Minibinder variants against a Trypanosoma DUF306 domain-containing protein

The target was a DUF306 domain-containing protein from Trypanosoma.

Target sequence: MTDNNVNAFVGKYVLTRMNGKEVGKSEGNAPTLQFESEGDKLRVSAKVANSMNGVLSYKDGKLTGMLMSTMMMGPPFEMDVERAFGQGFEGGMHVKREGGTLTLSHGNDTLEFTVDKSALVR

Starting binder: DLNRPLSEKELRKEFEKELRKFFKKRGVEVSEKDFQFYLKNAFKNFMEYLERNGIKEATLAAIQLNFQYLRAMMEARSQ

Folding the sequences together gives this model.
């Protein structure tokens, strides 16, 4: 009945931790990830140095799909985040949401996000 | 031909053709609805790139270069 229910992941998220490293706010714009449902799929919009967009299928605890990206160069950390997004979603990104924390992982990459409650409709 | 400035309508049409080829070459199969989502966002991003870089007249060559770079970048990430 709720087997492919992606609605649990809908929301906007701010990256707080990547591969054990905290993401500081000193640069003013932490990487973000937004999920919106469309049928049984998620539409993803990510903003790092680039804007990245795609459609993800949810199966066996993984979100899978290709992200299309703009072609801007950013600092090494942001490029590493974009690599992790691209490789992880294309290969099958393990996803878990526990309360206000979203965790994505693939291979040796682990990314932790906090839900952006300010994006909720009043 | 390749360097003729295109209207936004012509750019979108040619961009869509290149995007369909890109998906086909990568073996990406999506519904038409999902494809239109990719097209809408990718084309918007392409147009914003042109504006940010002061490119006032875009051509078929610019579209083809965009997909050439995109293909190379995604191949590099896959390795």
């Amino acid at each position: 009945m709720t087997d492919n229910n992606v609605n649990a992941f809908v929301g906007k998220y701010v990256l707080t931790r990547m591969n054990g490293k905290e993401v500081g706010k000193s640069e003013g714009n932490a990487p973000t990830l937004q999920f919106e449902s469309e049928g049984d799929k998620l539409r993803v919009s990510a903003k790092v140095a680039n804007s990245m967009n795609g459609v993800l299928s949810y199966k066996d605890g993984k979100l899978t799909g290709m992200l299309m990206s703009t072609m801007m160069m950013g600092p090494p950390f942001e490029m590493d985040v974009e690599r992790a997004f691209g490789q992880g979603f294309e290969g099958g990104m393990h996803v878990k949401r526990e309360g206000g924390t979203l965790t994505l992982s693939h291979g040796n990459d682990t990314l932790e996000f906090t839900v952006d409650k300010s994006a909720l409709v009043r | 031909d390749l360097n003729r400035p295109l209207s936004e309508k012509e750019l979108r049409k040619e961009f869509e053709k290149e995007l369909r080829k890109f998906f086909k070459k990568r073996g990406v199969e999506v519904s038409e609805k999902d494809f239109q989502f990719y097209l809408k966002n990718a084309f918007k991003n392409f147009m914003e790139y042109l504006e940010r870089n002061g490119i006032k007249e875009a051509t078929l060559a610019a579209i083809q270069l965009n997909f050439q770079y995109l293909r190379a970048m995604m191949e590099a990430r896959s390795q």

All structures and effects on binding were computed predictions, not measurements.

Trial 1. Phe22Glu replaced a ring in binder helix 1 that lay against target Met66 and Met68. The variant was predicted to bind less tightly than the starting design, which remained the reference. Glutamate made no lasting target contact, probably because a charged group is a poor partner for methionines.

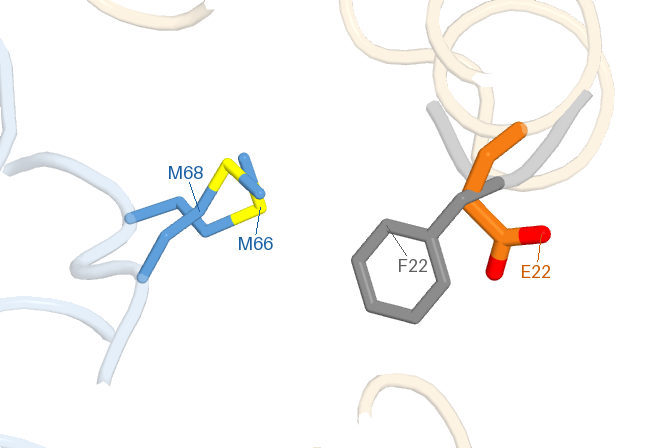
Binder Phe22Glu, with the old side chain in gray, the new one in orange, and target Met66 and Met68 in blue. In every panel, a dashed line is a polar contact in that particular model; the text counts only contacts that most of the models share.

Trial 2. Asn45Leu changed a residue in binder helix 2 that touched target Thr70. Recognition of the target was predicted to deteriorate, and the change was dropped. Leucine kept that contact and added target Ser51, but these hydroxyl-bearing neighbours may suit an amide better than a hydrocarbon.

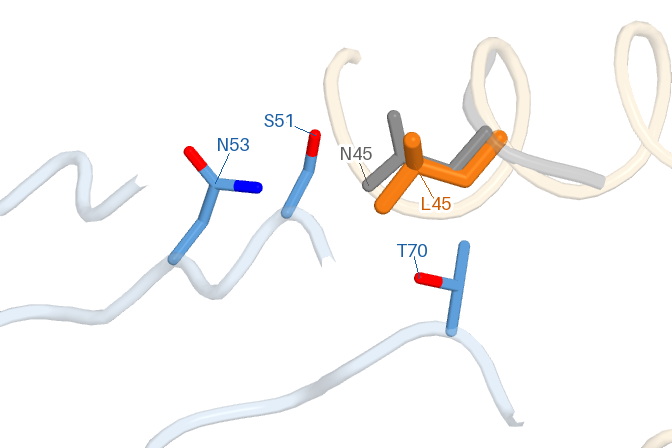
Binder Asn45Leu with target Ser51, Asn53 and Thr70.

Trial 3. Ser78Ala removed a hydroxyl in binder helix 3, at a position with no consistent target contact. The variant was predicted to roughly match the reference and was not kept. Alanine also stayed clear of the target, suggesting that the hydroxyl contributed little.

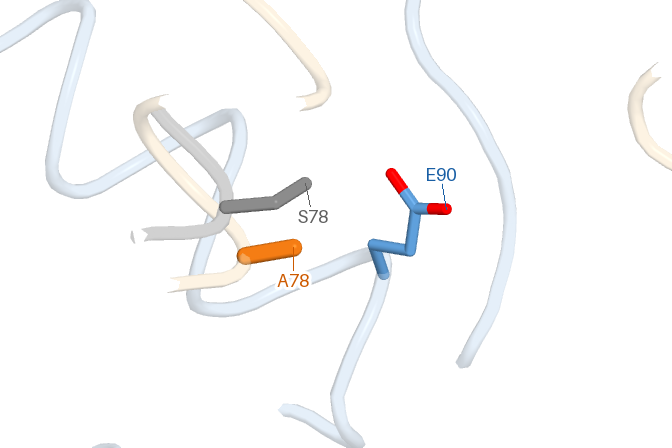
Binder Ser78Ala with target Glu90.

Trial 4. Lys33Arg exchanged positive side chains in binder helix 2, where lysine formed a salt bridge with target Glu38. The target was predicted to find this an essentially unchanged partner, so lysine stayed. Arginine preserved the bridge, which probably mattered more than its proximity to the like charge of target Arg43.

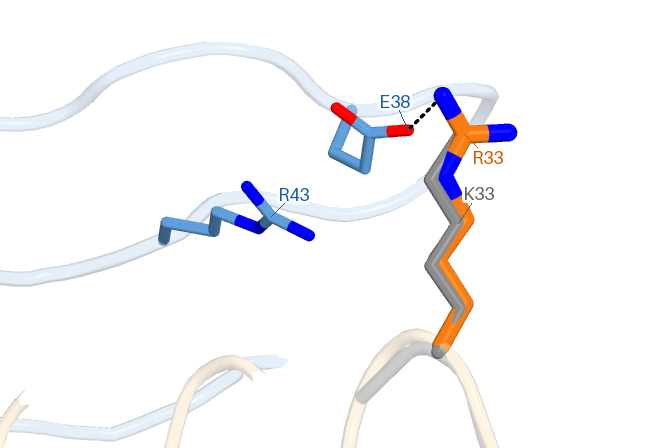
Binder Lys33Arg with target Glu38 and Arg43.

Trial 5. Tyr38Asn replaced a residue in binder helix 2 that rested against target Gly54, Val55, Met66 and Met68 and hydrogen-bonded to the backbones of Val55 and Met66. The complex was predicted to be far weaker than with the reference, and tyrosine stayed. The variant could not be placed reliably. Asparagine was probably too short to span the target's strand and loop.

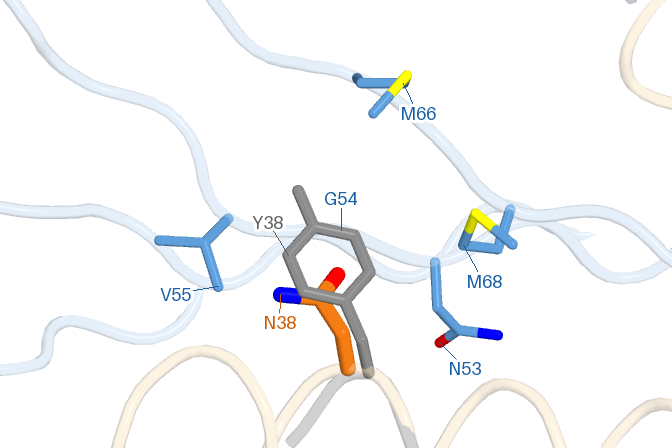
Binder Tyr38Asn with target Asn53, Gly54, Val55, Met66 and Met68.

Trial 6. Tyr49Phe took the hydroxyl off a ring in binder helix 2 that had no stable target contact. Predicted recognition improved, and the variant became the reference. Phenylalanine settled against target Met71, while binder Arg52 gained contact with target Met72. The less polar ring plausibly fitted this methionine-rich loop better.

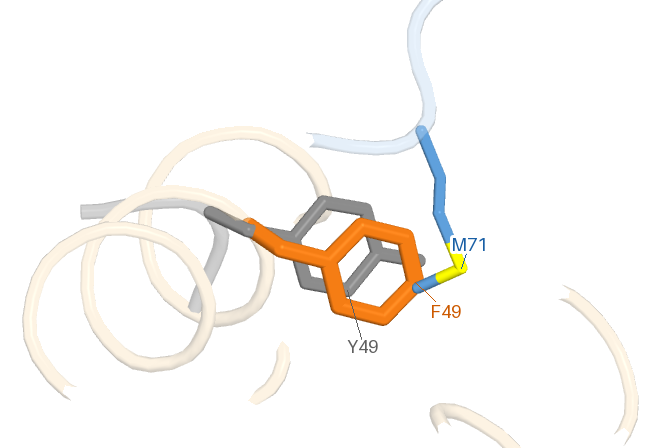
Binder Tyr49Phe with target Met71.

Trial 7. Phe22Glu was applied to the new reference, in which binder Phe22 touched target Met66. The reference was predicted to be by far the better binder and was retained. Glutamate again failed to engage the target, consistent with a need for nonpolar packing here. The contacts did not explain the larger penalty.

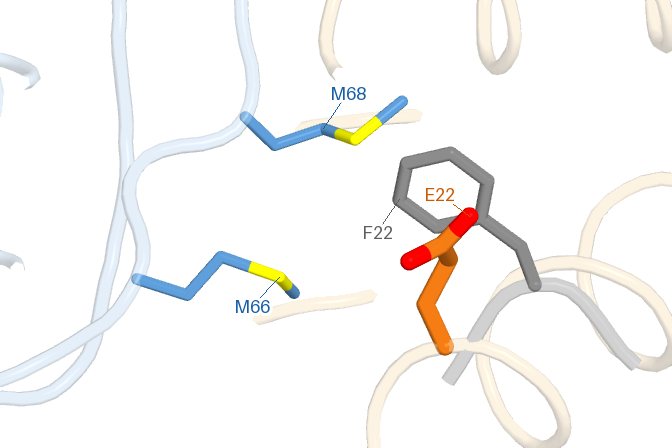
Binder Phe22Glu with target Met66 and Met68.

Trial 8. Met74His changed a residue in binder helix 3 that leaned on target Met66. The variant was modelled as a looser partner and set aside. Histidine kept that contact and hydrogen-bonded to the backbone of target Leu67. Binder Asn45 gained a hydrogen bond to target Asn53, and binder Phe49 reached target Met72. However, binder Arg52 left Met72 and sat near the like charge of target Lys47, while binder Arg77 lost its backbone hydrogen bond to target Gln87. These shifts, or the cost of burying a polar ring, may have outweighed the gains.

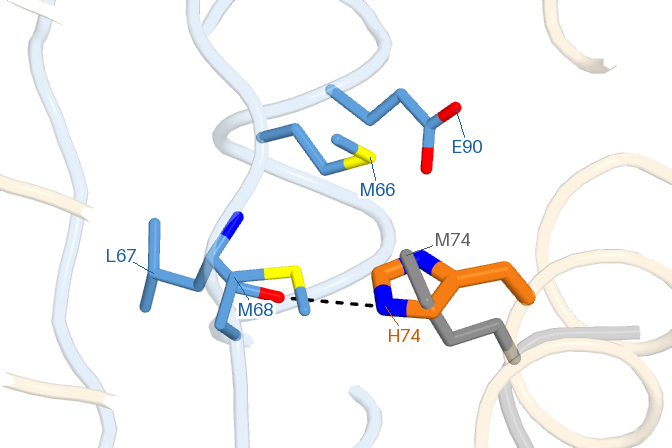
Binder Met74His with target Met66, Leu67, Met68 and Glu90.

Trial 9. Phe37Leu replaced a ring in binder helix 2 that covered target strand residues Arg43, Asn53, Gly54 and Val55. The variant was predicted to bind far less tightly than the reference and was discarded. No dependable binding arrangement emerged. A flat ring probably covers the backbone exposed at glycine in a way that branched leucine cannot.

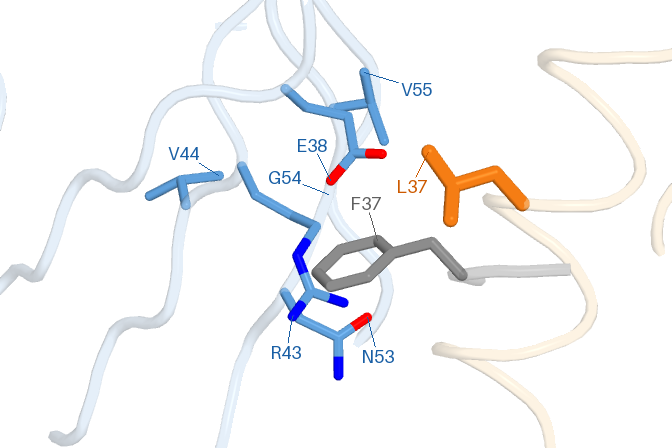
Binder Phe37Leu with target Arg43, Asn53, Gly54 and Val55.

Trial 10. Arg52Gly removed a side chain in binder helix 2 that lay along target Met72. Recognition was expected to worsen, so arginine stayed. Glycine made no persistent contact, and binder Leu70 lost touch with target Met68. Both reduced packing and glycine's tendency to loosen helices could have contributed.

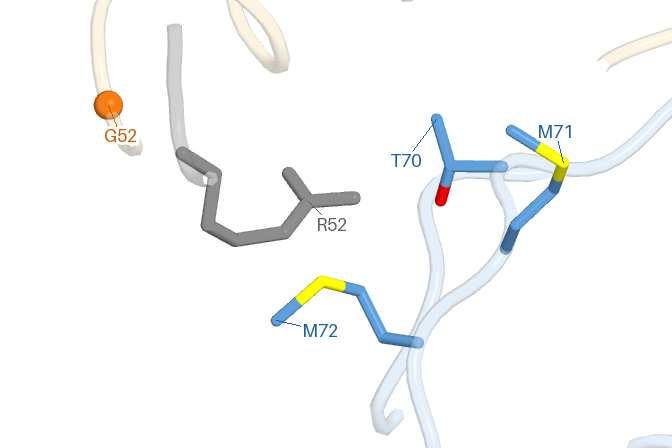
Binder Arg52Gly with target Thr70, Met71 and Met72.

Trial 11. Asn41Glu introduced a charge in binder helix 2, where asparagine met target Asn53. The reference was predicted to remain the better binder and was kept. Glutamate still touched Asn53, but the backbone hydrogen bond from binder Arg77 to target Gln87 disappeared. A longer, charged side chain without a compensating salt bridge may have been costly here.

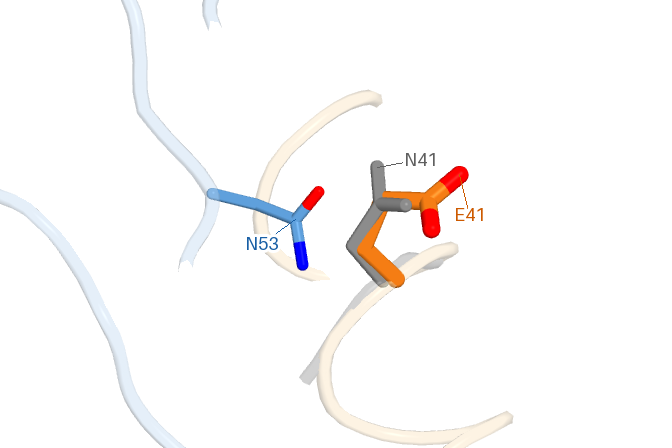
Binder Asn41Glu with target Asn53.

Trial 12. Phe49Val put a small, branched side chain where the binder's ring touched target Met71. The target was predicted to find this a looser partner, and phenylalanine stayed. Valine lost the contact, although binder Arg77 picked up target Gly86. Together with the tyrosine comparison, this suggested that the position needed both reach and a nonpolar tip.

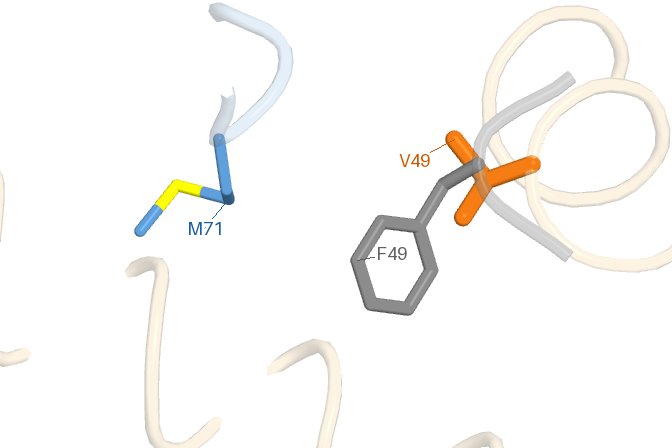
Binder Phe49Val with target Met71.

Trial 13. Phe23His exchanged rings in binder helix 1, where phenylalanine contacted target Met66 and Met68. Computed binding was far weaker than for the reference, and the change was rejected. The variant's placement on the target was uncertain. Histidine was probably too polar for the methionine surface.

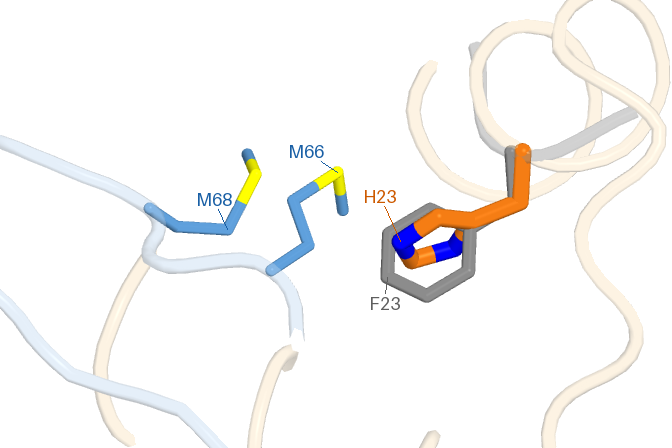
Binder Phe23His, overlaid on the reference pose, with target Met66 and Met68.

Trial 14. Phe23Met replaced the same binder ring, beside target Met66 and Met68, with a flexible chain. Recognition was predicted to improve, and this variant, still carrying Phe49, became the reference. The new methionine touched only target Met66, and binder Phe22 lost its contact with that residue. The contacts alone did not explain the gain. Methionine may have fitted more easily than phenylalanine while keeping the nonpolar character that histidine lacked.

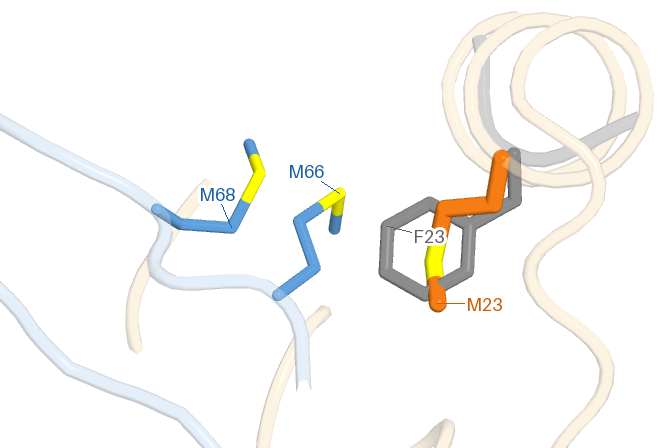
Binder Phe23Met with target Met66 and Met68.

Trial 15. Ala42Gln lengthened a residue in binder helix 2 that only grazed target Met68. The variant was predicted to outperform the reference and took its place. Glutamine lay against Met68 and hydrogen-bonded to the backbone of target Ser69. Binder Leu19 gained contact with Met68 as binder Leu70 lost it, and binder Arg77 reached target Met52. The longer side chain probably filled a gap while giving the loop backbone a polar partner.

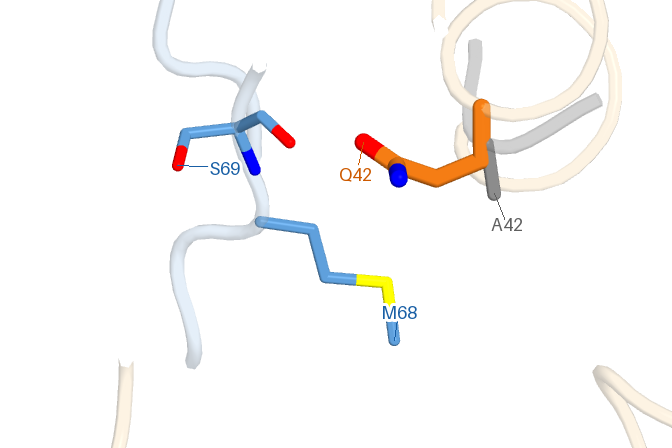
Binder Ala42Gln with target Met68 and Ser69.

Trial 16. Tyr38Arg replaced the binder ring that contacted target Gly54, Val55, Met66 and Met68 and hydrogen-bonded to the Val55 and Met66 backbones. The variant was predicted to be a far looser partner, and the reference stood. No reliable complex was obtained. Arginine had the length that asparagine lacked, so tyrosine's ring and hydroxyl probably mattered beyond reach alone.

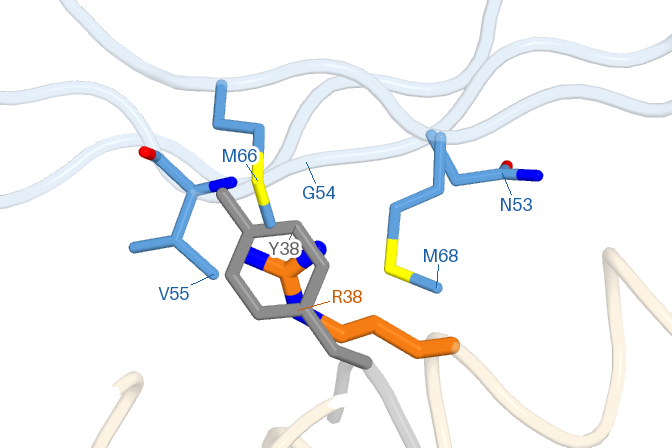
Binder Tyr38Arg with target Asn53, Gly54, Val55, Met66 and Met68.

The best design came from trial 15 and carried Phe23Met, Ala42Gln and Tyr49Phe. It was predicted to bind far better than the start, with a confidently modelled interface.

Final binder: DLNRPLSEKELRKEFEKELRKFMKKRGVEVSEKDFQFYLKNQFKNFMEFLERNGIKEATLAAIQLNFQYLRAMMEARSQ

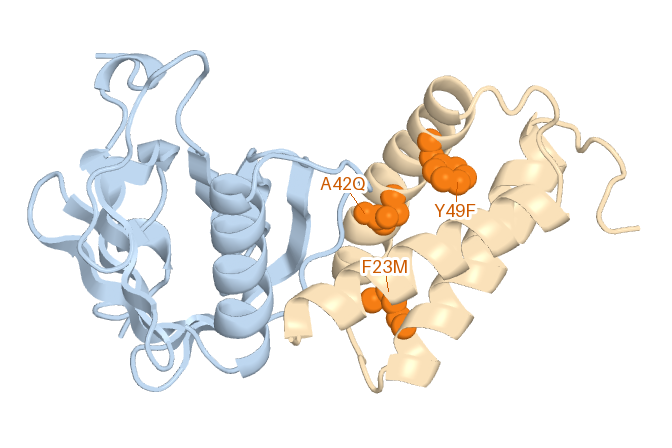
The final complex, with the target in pale blue, the binder in pale orange, and side chains that differ from the start as orange spheres.

Overall, the predictions favored a binder that covered the target's methionine-rich loop, from Met66 to Met72, and the neighbouring strand around Gly54. Binder Phe37 and Tyr38 appeared to be the aromatic anchors, with tyrosine also bonding to the target backbone. Around them, the preferred binder residues were nonpolar: phenylalanine at 22 and 49, and methionine at 23 and 74. Neutral amides suited binder positions facing polar groups, namely Asn41, Gln42 and Asn45. Binder position 52 fared better with arginine than glycine, and position 33 accepted lysine or arginine opposite target Glu38.

The predictions argued against replacing either anchor, putting charged or polar side chains at binder positions 22, 23 or 74, shortening 49 or 52, and making 41 acidic or 45 hydrophobic. Extra contacts alone were not enough: the favored side chains matched the shape and polarity of the target surface they faced.